A histidine sits amid the helices that form this binding site on MntR, a bacterial transcriptional regulator. Facing it is a helical minibinder of 83 residues. All structures and binding effects here come from computer modelling rather than measurement.

Target sequence: MRRSNRRAPNRGTRKAAPPPQVLARVRRQKDGYLAARRQHASEIAEDYVELIDELIREQGEARSVDMAERLGVSHVTVAKTVQRLRRDGLVQTQPYRAIFLTPQGQKLAADCRSRHDLVVAFLRALGVREETAQRDAEGIEHHVSDETLRAMRDVVSRTRRDR

Starting binder: HIQEEIRQAYRQLLEAMQEMEEANRAASRRRSRRRRRSRHRSGHRSGRRSGLRRYRLYRQIKRSWRVLLRLARRLLRARRRSQ

This is the structural model for those sequences.
């Protein structure tokens, strides 16, 4: 039962209603898949708001052409994503104008920076040198759940208190 | 010993995250092709397998974090005792 039911093996009873435990397992698999999809969409939004915030800090404005160059994607992709972020209340746009973060977008960008800094601090506590910790944090931060971040914060806080 | 265990857990976590990103990119390409090609009749099987792979990776990443955090707590306790 444990490893063969999902692969639709050569059992003749496959059309019969599955046991309740099998149905529950299929439901958990679907829920996990949907969660992973939402995480990927959230990752894209996070990358965009972080980059918009960075460009504003660096050069005073964020424009679609700058976004396309930095992200390595087409202008059409940037336009579609920015329009989605606008519908989600994270950015505002104007004709011939830079992209702006709404207060909600600013909070998301700030939360992403705080998360990045926390991941770097955690890796540094484990003995990872600064340059590597910064690079690795970029790949890690999008795959960290709120539960994991909370645990990371506890670990980093205990290190500081135990001094 | 605990330092080596941490390095090993960290490496495994990074590998799982890289695999997850690859799986996400592959799934996005398949969705785009299905939308553009009306003749694609067998895409349902590919979508199901891709979903199971991403689900397995999602679970693996969560477990790897729990292991890494446990090791980190042990390391920090050991450093405190050595002072």
């Amino acid at each position: 039962m444990r490893r063969s039911n999902r692969r639709a093996p050569n059992r003749g009873t496959r059309k019969a209603a599955p046991p309740p435990q099998v149905l529950a397992r299929v439901r958990r698999q679907k829920d996990g898949y949907l969660a992973a999809r939402r995480q990927h969409a959230s990752e894209i939004a996070e990358d965009y708001v972080e980059l918009i915030d960075e460009l504003i800090r660096e050069q005073g404005e964020a424009r679609s052409v700058d976004m396309a160059e930095r992200l390595g994607v087409s202008h059409v992709t940037v336009a579609k994503t920015v329009q989605r972020l606008r519908r989600d209340g994270l950015v505002q746009t104007q004709p011939y104008r830079a992209i702006f973060l709404t207060p909600q977008g600013q909070k998301l960008a700030a939360d992403c920076r705080s998360r990045h800094d926390l991941v770097v601090a955690f890796l540094r506590a484990l003995g990872v040198r600064e340059e590597t910790a910064q690079r690795d944090a970029e790949g890690i931060e999008h795959h960290v759940s709120d539960e994991t971040l909370r645990a990371m914060r506890d670990v980093v806080s205990r290190t500081r208190r135990d001094r | 010993h605990i330092q080596e265990e941490i390095r090993q857990a960290y490496r495994q976590l990074l590998e799982a995250m890289q695999e997850m990103e690859e799986a996400n990119r592959a799934a996005s390409r398949r969705r785009s092709r299905r939308r553009r090609r009306s003749r694609h009749r067998s895409g349902h099987r590919s979508g199901r397998r891709s979903g199971l792979r991403r689900y397995r990776l999602y679970r693996q990443i969560k477990r790897s974090w729990r292991v890494l955090l446990r090791l980190a707590r042990r390391l920090l306790r050991a450093r405190r005792r050595s002072q």

Each candidate makes its swaps in the current lead, initially the starting binder, and is compared with that lead. Swaps always name binder residues, and the partners they touch belong to the target.

## Candidate 1

Arg54 hydrogen-bonds to Tyr33, Arg79 to the Ala125 backbone, and Trp65 to the His143 backbone while packing against Ile140, Val144, Thr148 and Met152. Is complex formation favoured or disfavoured by p.Arg54Ile + p.Trp65Asp + p.Arg79Lys?

Prediction: Disfavoured. No reliable binding pose emerges, and the swaps' effects cannot be separated.

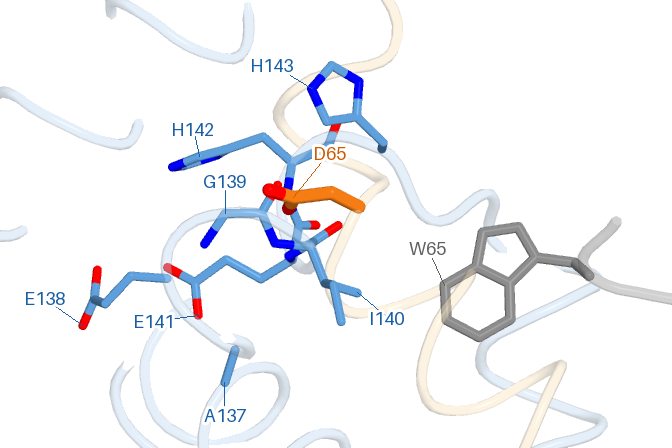
p.Trp65Asp overlaid on the lead's pose near Ile140 and His143, with the old side chain gray, the new one orange and target residues blue. Here and below, any dashes link polar atoms that lie close in one sampled model; the text follows the consensus of the predictions, so the two can differ.

## Candidate 2

Leu52 has no stable partner, Leu69 touches Phe122, Ala151 and Met152, and Leu76 meets Val155. What does p.Leu52Gln + p.Leu69Met + p.Leu76Asp do to target engagement?

Prediction: Probably weakens it. The pose is uncertain; a charge beside nonpolar Val155 may be costly.

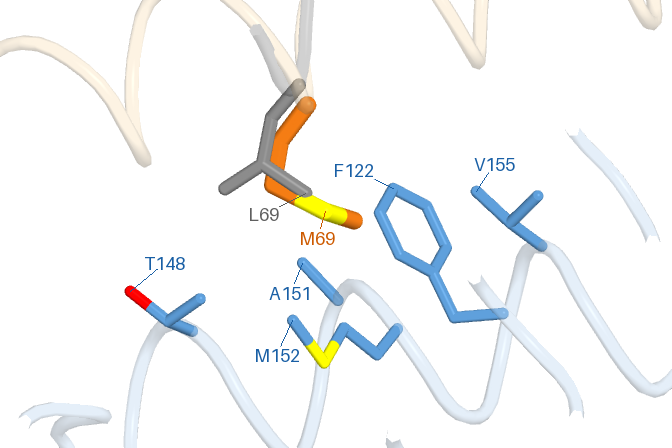
p.Leu69Met with Phe122, Ala151 and Met152.

## Candidate 3

Met17 lies against Ile140 and His143, Arg54 against Tyr33, and Ala72 against Phe122. Would p.Met17Trp + p.Arg54Phe + p.Ala72Tyr disrupt binding?

Prediction: Yes. No convincing complex forms, perhaps because the new rings crowd the interface.

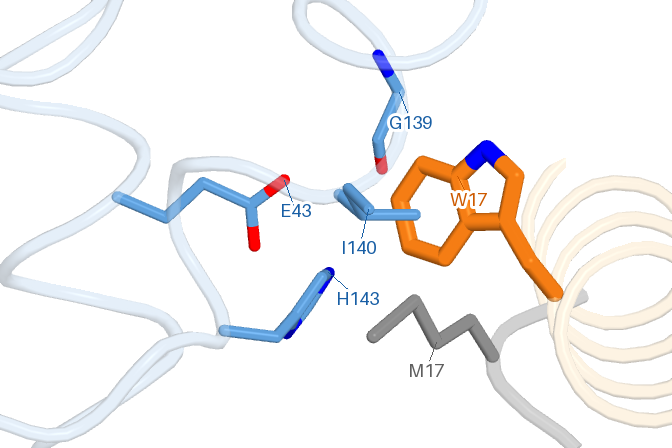
p.Met17Trp with Ile140 and His143.

## Candidate 4

Leu14 touches Ile140, Tyr55 covers Arg28, Gln29 and Gly32, and Leu68 contacts Phe122 and Leu126. Does p.Leu14Met + p.Tyr55Phe + p.Leu68Gly favour or disfavour the complex?

Prediction: Disfavours it, leaving the pose unresolved. Glycine removes a hydrophobic side chain and tends to loosen helices, either of which could contribute.

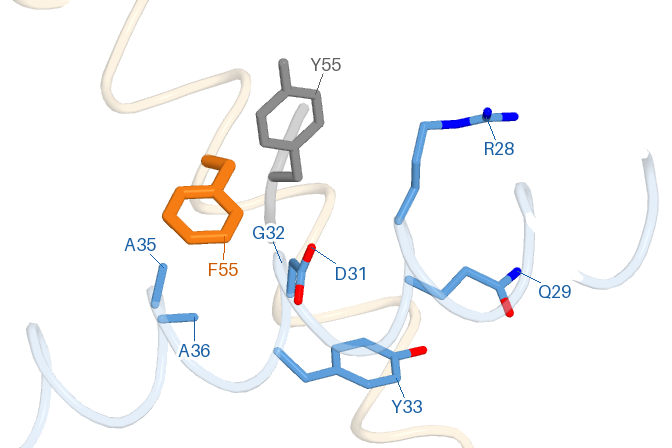
p.Tyr55Phe with Arg28, Gln29 and Gly32.

## Candidate 5

Tyr10 packs against Leu123 and Ile140 and hydrogen-bonds to Asp136. Gln18 lacks a steady partner, and Trp65 spans Ile140 to Met152. What follows for engagement from p.Tyr10Arg + p.Gln18Arg + p.Trp65Asp?

Prediction: Probably weaker engagement, with no dependable pose. Trading both aromatics for charges may remove too much packing at once.

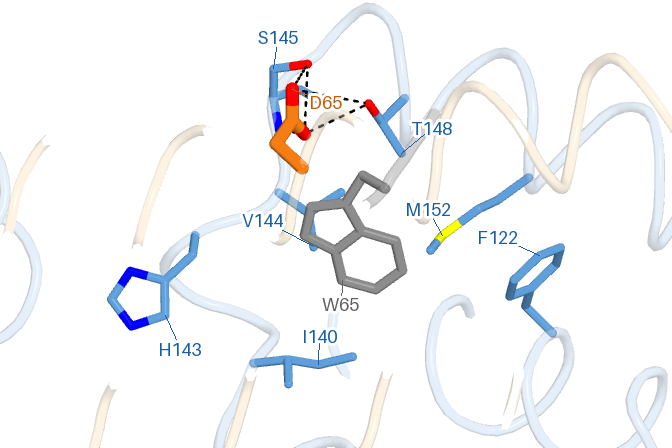
p.Trp65Asp with Ile140, Val144, Thr148 and Met152.

## Candidate 6

Ile6 rests on Leu126, Arg31 makes no lasting contact, and Arg80 forms a salt bridge with Asp162. Would p.Ile6Ala + p.Arg31Glu + p.Arg80Phe disrupt binding?

Prediction: Yes, and the binder cannot be placed reliably. Alanine's shorter reach or the forfeited charge pair could be responsible.

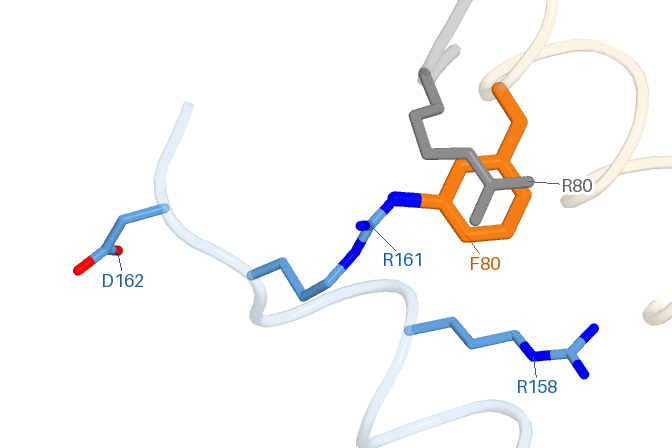
p.Arg80Phe with Arg158 and Asp162.

## Candidate 7

Ile6 contacts Leu126, Arg31 has no regular partner, and Arg54 bonds to Tyr33. Is the complex favoured or disfavoured by p.Ile6Pro + p.Arg31Ile + p.Arg54Phe?

Prediction: Disfavoured, with no trustworthy pose. Proline may distort the first helix, and phenylalanine cannot supply arginine's hydrogen bond.

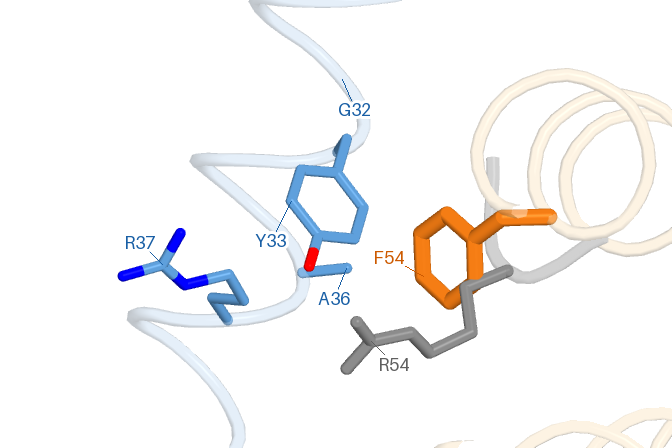
p.Arg54Phe overlaid on the lead's pose near Tyr33 and Arg37.

## Candidate 8

Tyr10 bonds to Asp136, Glu21 sits near the like-charged Glu43, and Tyr58 leans on Ala35. How does p.Tyr10Met + p.Glu21Asp + p.Tyr58Phe affect engagement?

Prediction: Probably weakens it. The pose is unsettled. Like arginine earlier, methionine lacks Tyr10's ring and hydroxyl, which may matter together.

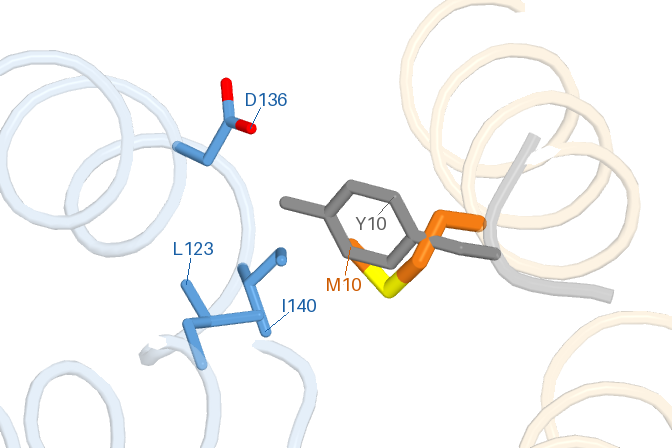
p.Tyr10Met with Leu123, Asp136 and Ile140.

## Candidate 9

Arg54 bonds to Tyr33, Arg73 lies near the like-charged Arg158, and Arg80 pairs with Asp162. Would p.Arg54Val + p.Arg73Leu + p.Arg80Glu disrupt binding?

Prediction: Yes; no clear pose results. Any relief near Arg158 may be outweighed by placing an acid opposite Asp162.

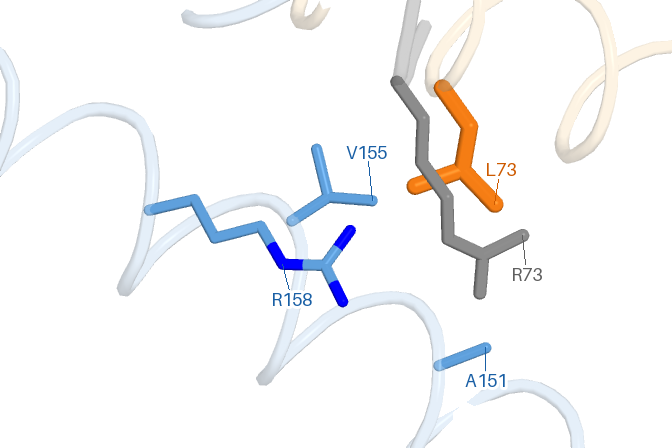
p.Arg73Leu with Val155 and Arg158.

## Candidate 10

Arg54 meets Tyr33, Tyr55 covers Arg28, Gln29 and Gly32, and Leu68 touches Phe122 and Leu126. Does p.Arg54Met + p.Tyr55Asn + p.Leu68Asn favour or disfavour the complex?

Prediction: Disfavours it, without a credible pose. Asparagine, like glycine, plausibly serves the hydrophobic patch around Phe122 poorly.

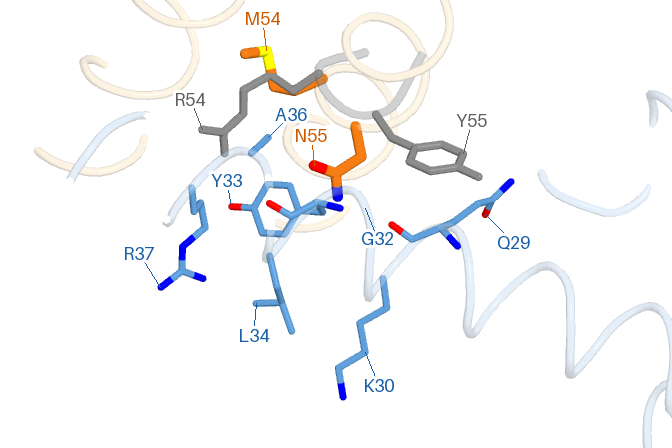
p.Tyr55Asn + p.Arg54Met overlaid on the lead's pose near Gln29, Gly32 and Tyr33.

## Candidate 11

Met17 packs against Ile140 and His143, while Arg31 and Leu52 have no stable partners. What is the consequence of p.Met17Val + p.Arg31Phe + p.Leu52Arg for engagement?

Prediction: Probably much stronger engagement, and this becomes the current lead. Val17 keeps methionine's partners; Phe31 and Arg52 gain none. Tyr10 and Leu14 leave Ile140 for Val128 and Asp136 respectively, Ile61 reaches His143, and Arg79 loses its bond to Ala125. Compact valine may let the helices settle closer, but no swap can be credited alone.

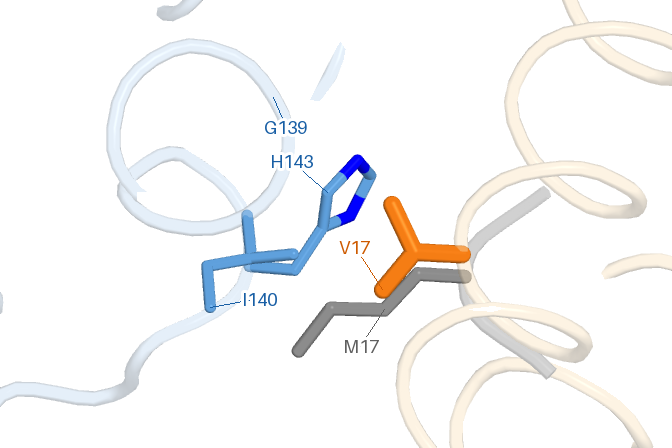
p.Met17Val with Gly139, Ile140 and His143.

## Candidate 12

Leu14 now touches Asp136, Leu69 contacts Phe122, Ala151 and Met152, and Ala72 faces Phe122. Would p.Leu14Val + p.Leu69Ile + p.Ala72Val disrupt binding?

Prediction: Yes, severely. Val14 loses contact, Ile69 exchanges Met152 for Thr148, and Val72 adds Val155. Despite some new packing elsewhere, Tyr10 leaves Val128, Trp65 leaves Phe122 and Leu68 leaves Leu126. Shape seems to matter here even among hydrophobic side chains.

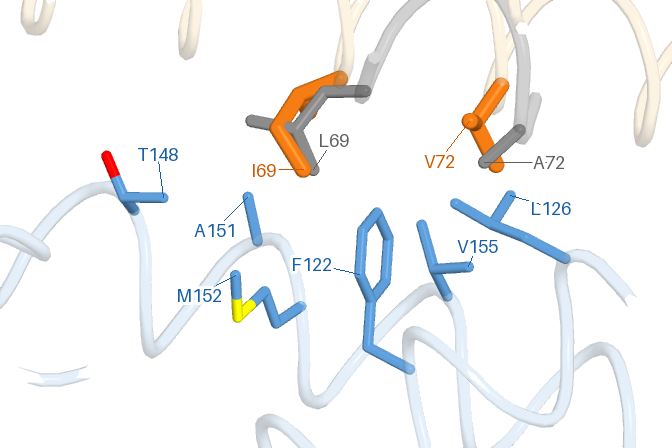
p.Leu69Ile + p.Ala72Val with Phe122, Thr148, Met152 and Val155.

## Candidate 13

Leu13 grazes Ile140, Arg54 now just brushes Arg37, and Leu75 skims Ala125 and Leu126. Is the complex favoured or disfavoured by p.Leu13Asp + p.Arg54Tyr + p.Leu75Phe?

Prediction: Strongly disfavoured, with no reliable pose. Though Leu13's contact is light, a charge beside nonpolar Ile140 could be expensive.

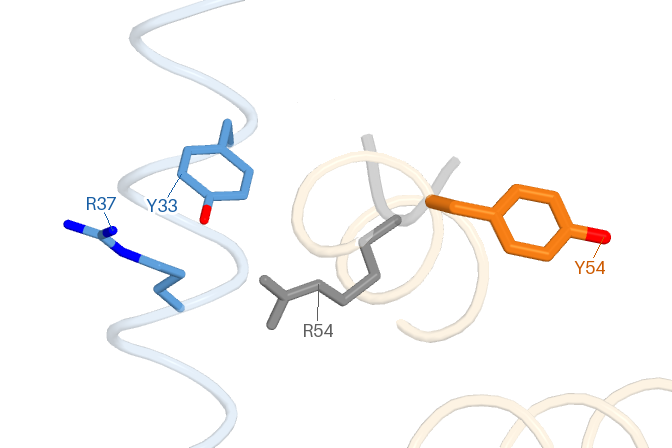
p.Arg54Tyr overlaid on the lead's pose near Tyr33 and Arg37.

## Candidate 14

Met20 packs against His143, Glu21 hydrogen-bonds to it while lying near Glu43, and Gly51 grazes Tyr33. What does p.Met20Ser + p.Glu21Ser + p.Gly51Asp do to engagement?

Prediction: Probably weakens it. Both serines only brush His143. Asp51 gains a salt bridge with Arg37 and Tyr58 reaches Ala36, apparently too little to offset the looser hold on the histidine.

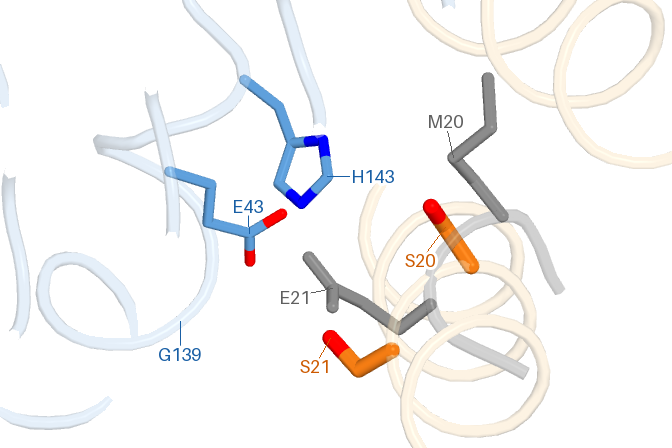
p.Glu21Ser + p.Met20Ser with Glu43 and His143.

## Candidate 15

Arg52 has no steady partner, Arg54 brushes Arg37, and Tyr55 covers Gln29 and Gly32. Would p.Arg52Ile + p.Arg54Lys + p.Tyr55His disrupt binding?

Prediction: No, binding looks about the same, and the lead stands. Ile52 grazes Tyr33, Lys54 grazes Ala36 and His40, and His55 keeps only Gly32. This edge seems to accept some variation.

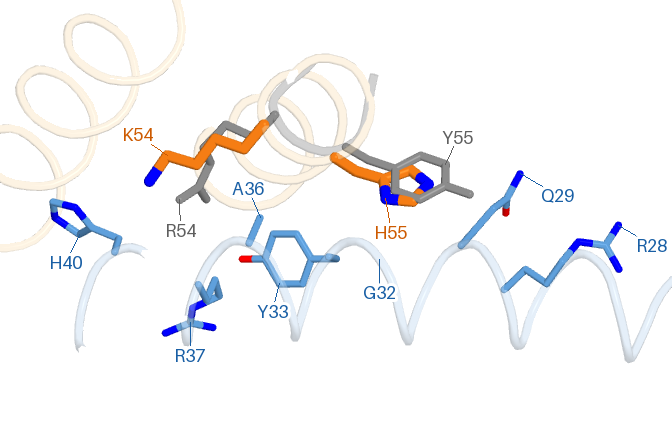
p.Tyr55His + p.Arg54Lys with Gly32, Ala36 and His40.

## Candidate 16

Asn24 rests on His40, Arg35 makes no lasting contact, and Arg54 brushes Arg37. Does p.Asn24Lys + p.Arg35Glu + p.Arg54His favour or disfavour the complex?

Prediction: Neither, so the lead stands. Lys24 keeps His40 and forms a salt bridge with Glu43, His54 packs against Ala36, and Glu35 stays unpartnered. The added contacts bring no evident gain, perhaps because water competes for exposed charges.

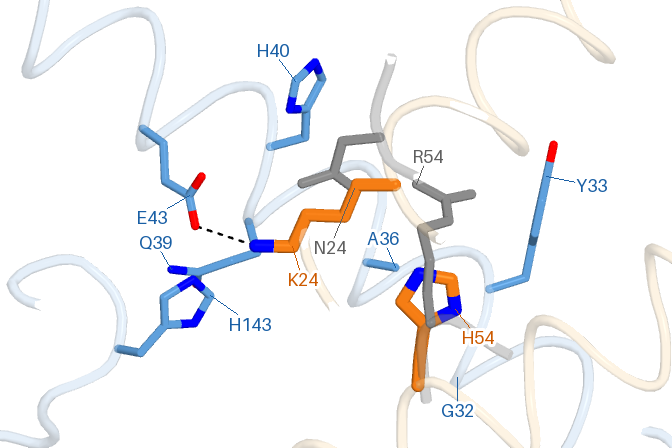
p.Asn24Lys + p.Arg54His with Ala36, His40 and Glu43.

## Candidate 17

Trp65 contacts Phe122, Ile140, Val144, Thr148 and Met152 and bonds to the His143 backbone. Leu75 skims Ala125 and Leu126, and Leu76 touches Thr159. What follows for engagement from p.Trp65Asp + p.Leu75Tyr + p.Leu76Ile?

Prediction: Probably stronger engagement, making this the current lead. The binder shifts. Asp65 packs against Val144 and hydrogen-bonds to Ser145 and Thr148, Tyr75 meets Val155, and Ile76 nestles among Ala151, Asp154, Val155 and Arg158. Ile6 gains Phe122 and Arg7 bonds to the Leu126 backbone, while Val17 leaves Ile140 and Met20 leaves His143.

Aspartate suits the polar groups where a target loop enters a helix. Since it also appears in candidates 1 and 5, both predicted to bind worse, its value probably depends on the accompanying swaps and shifted pose.

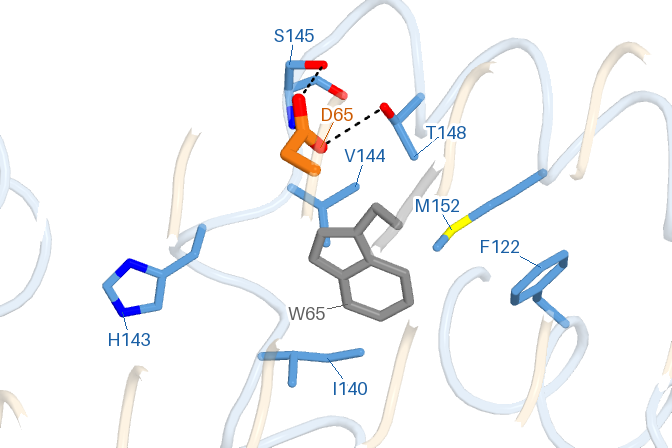
p.Trp65Asp with Val144, Ser145 and Thr148.

## What the target wants

The best design is candidate 17, which also carries candidate 11's swaps. It has a confidently modelled interface and is predicted to bind far better than the starting binder.

Final sequence: HIQEEIRQAYRQLLEAVQEMEEANRAASRRFSRRRRRSRHRSGHRSGRRSGRRRYRLYRQIKRSDRVLLRLARRYIRARRRSQ

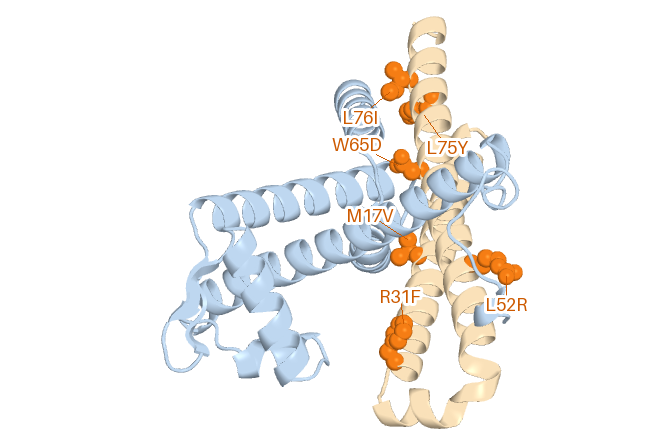
The final complex, with the target pale blue, the binder pale orange and side chains that differ from the start as orange spheres.

Because swaps always come in groups, preferences at single positions are inferences. On the binder's first helix, the predictions favour Tyr10 bonding to Asp136, and aliphatic side chains at 6, 13, 14 and 17 against the target's Phe122, Leu126, Ile140 and His143, with compact valine at 17.

On the second helix, they favour leucines at 68 and 69, a small residue at 72, and Tyr75 and Ile76 against the target's Val155. Position 65 takes either a packing tryptophan or, in the shifted pose, an aspartate bonding to Ser145 and Thr148. Tyr55 and Tyr58 cover the target's helix around Gly32, and an arginine, finally Arg79, pairs with Asp162.

The predictions argue against charges at 13 or 76, glycine or asparagine at 68, proline at 6, and replacing Tyr10. Position 54 tolerates lysine or histidine, whereas every candidate with a hydrophobic residue or tyrosine there fares worse. Extra salt bridges at the rim bring no predicted gain in the combinations tried.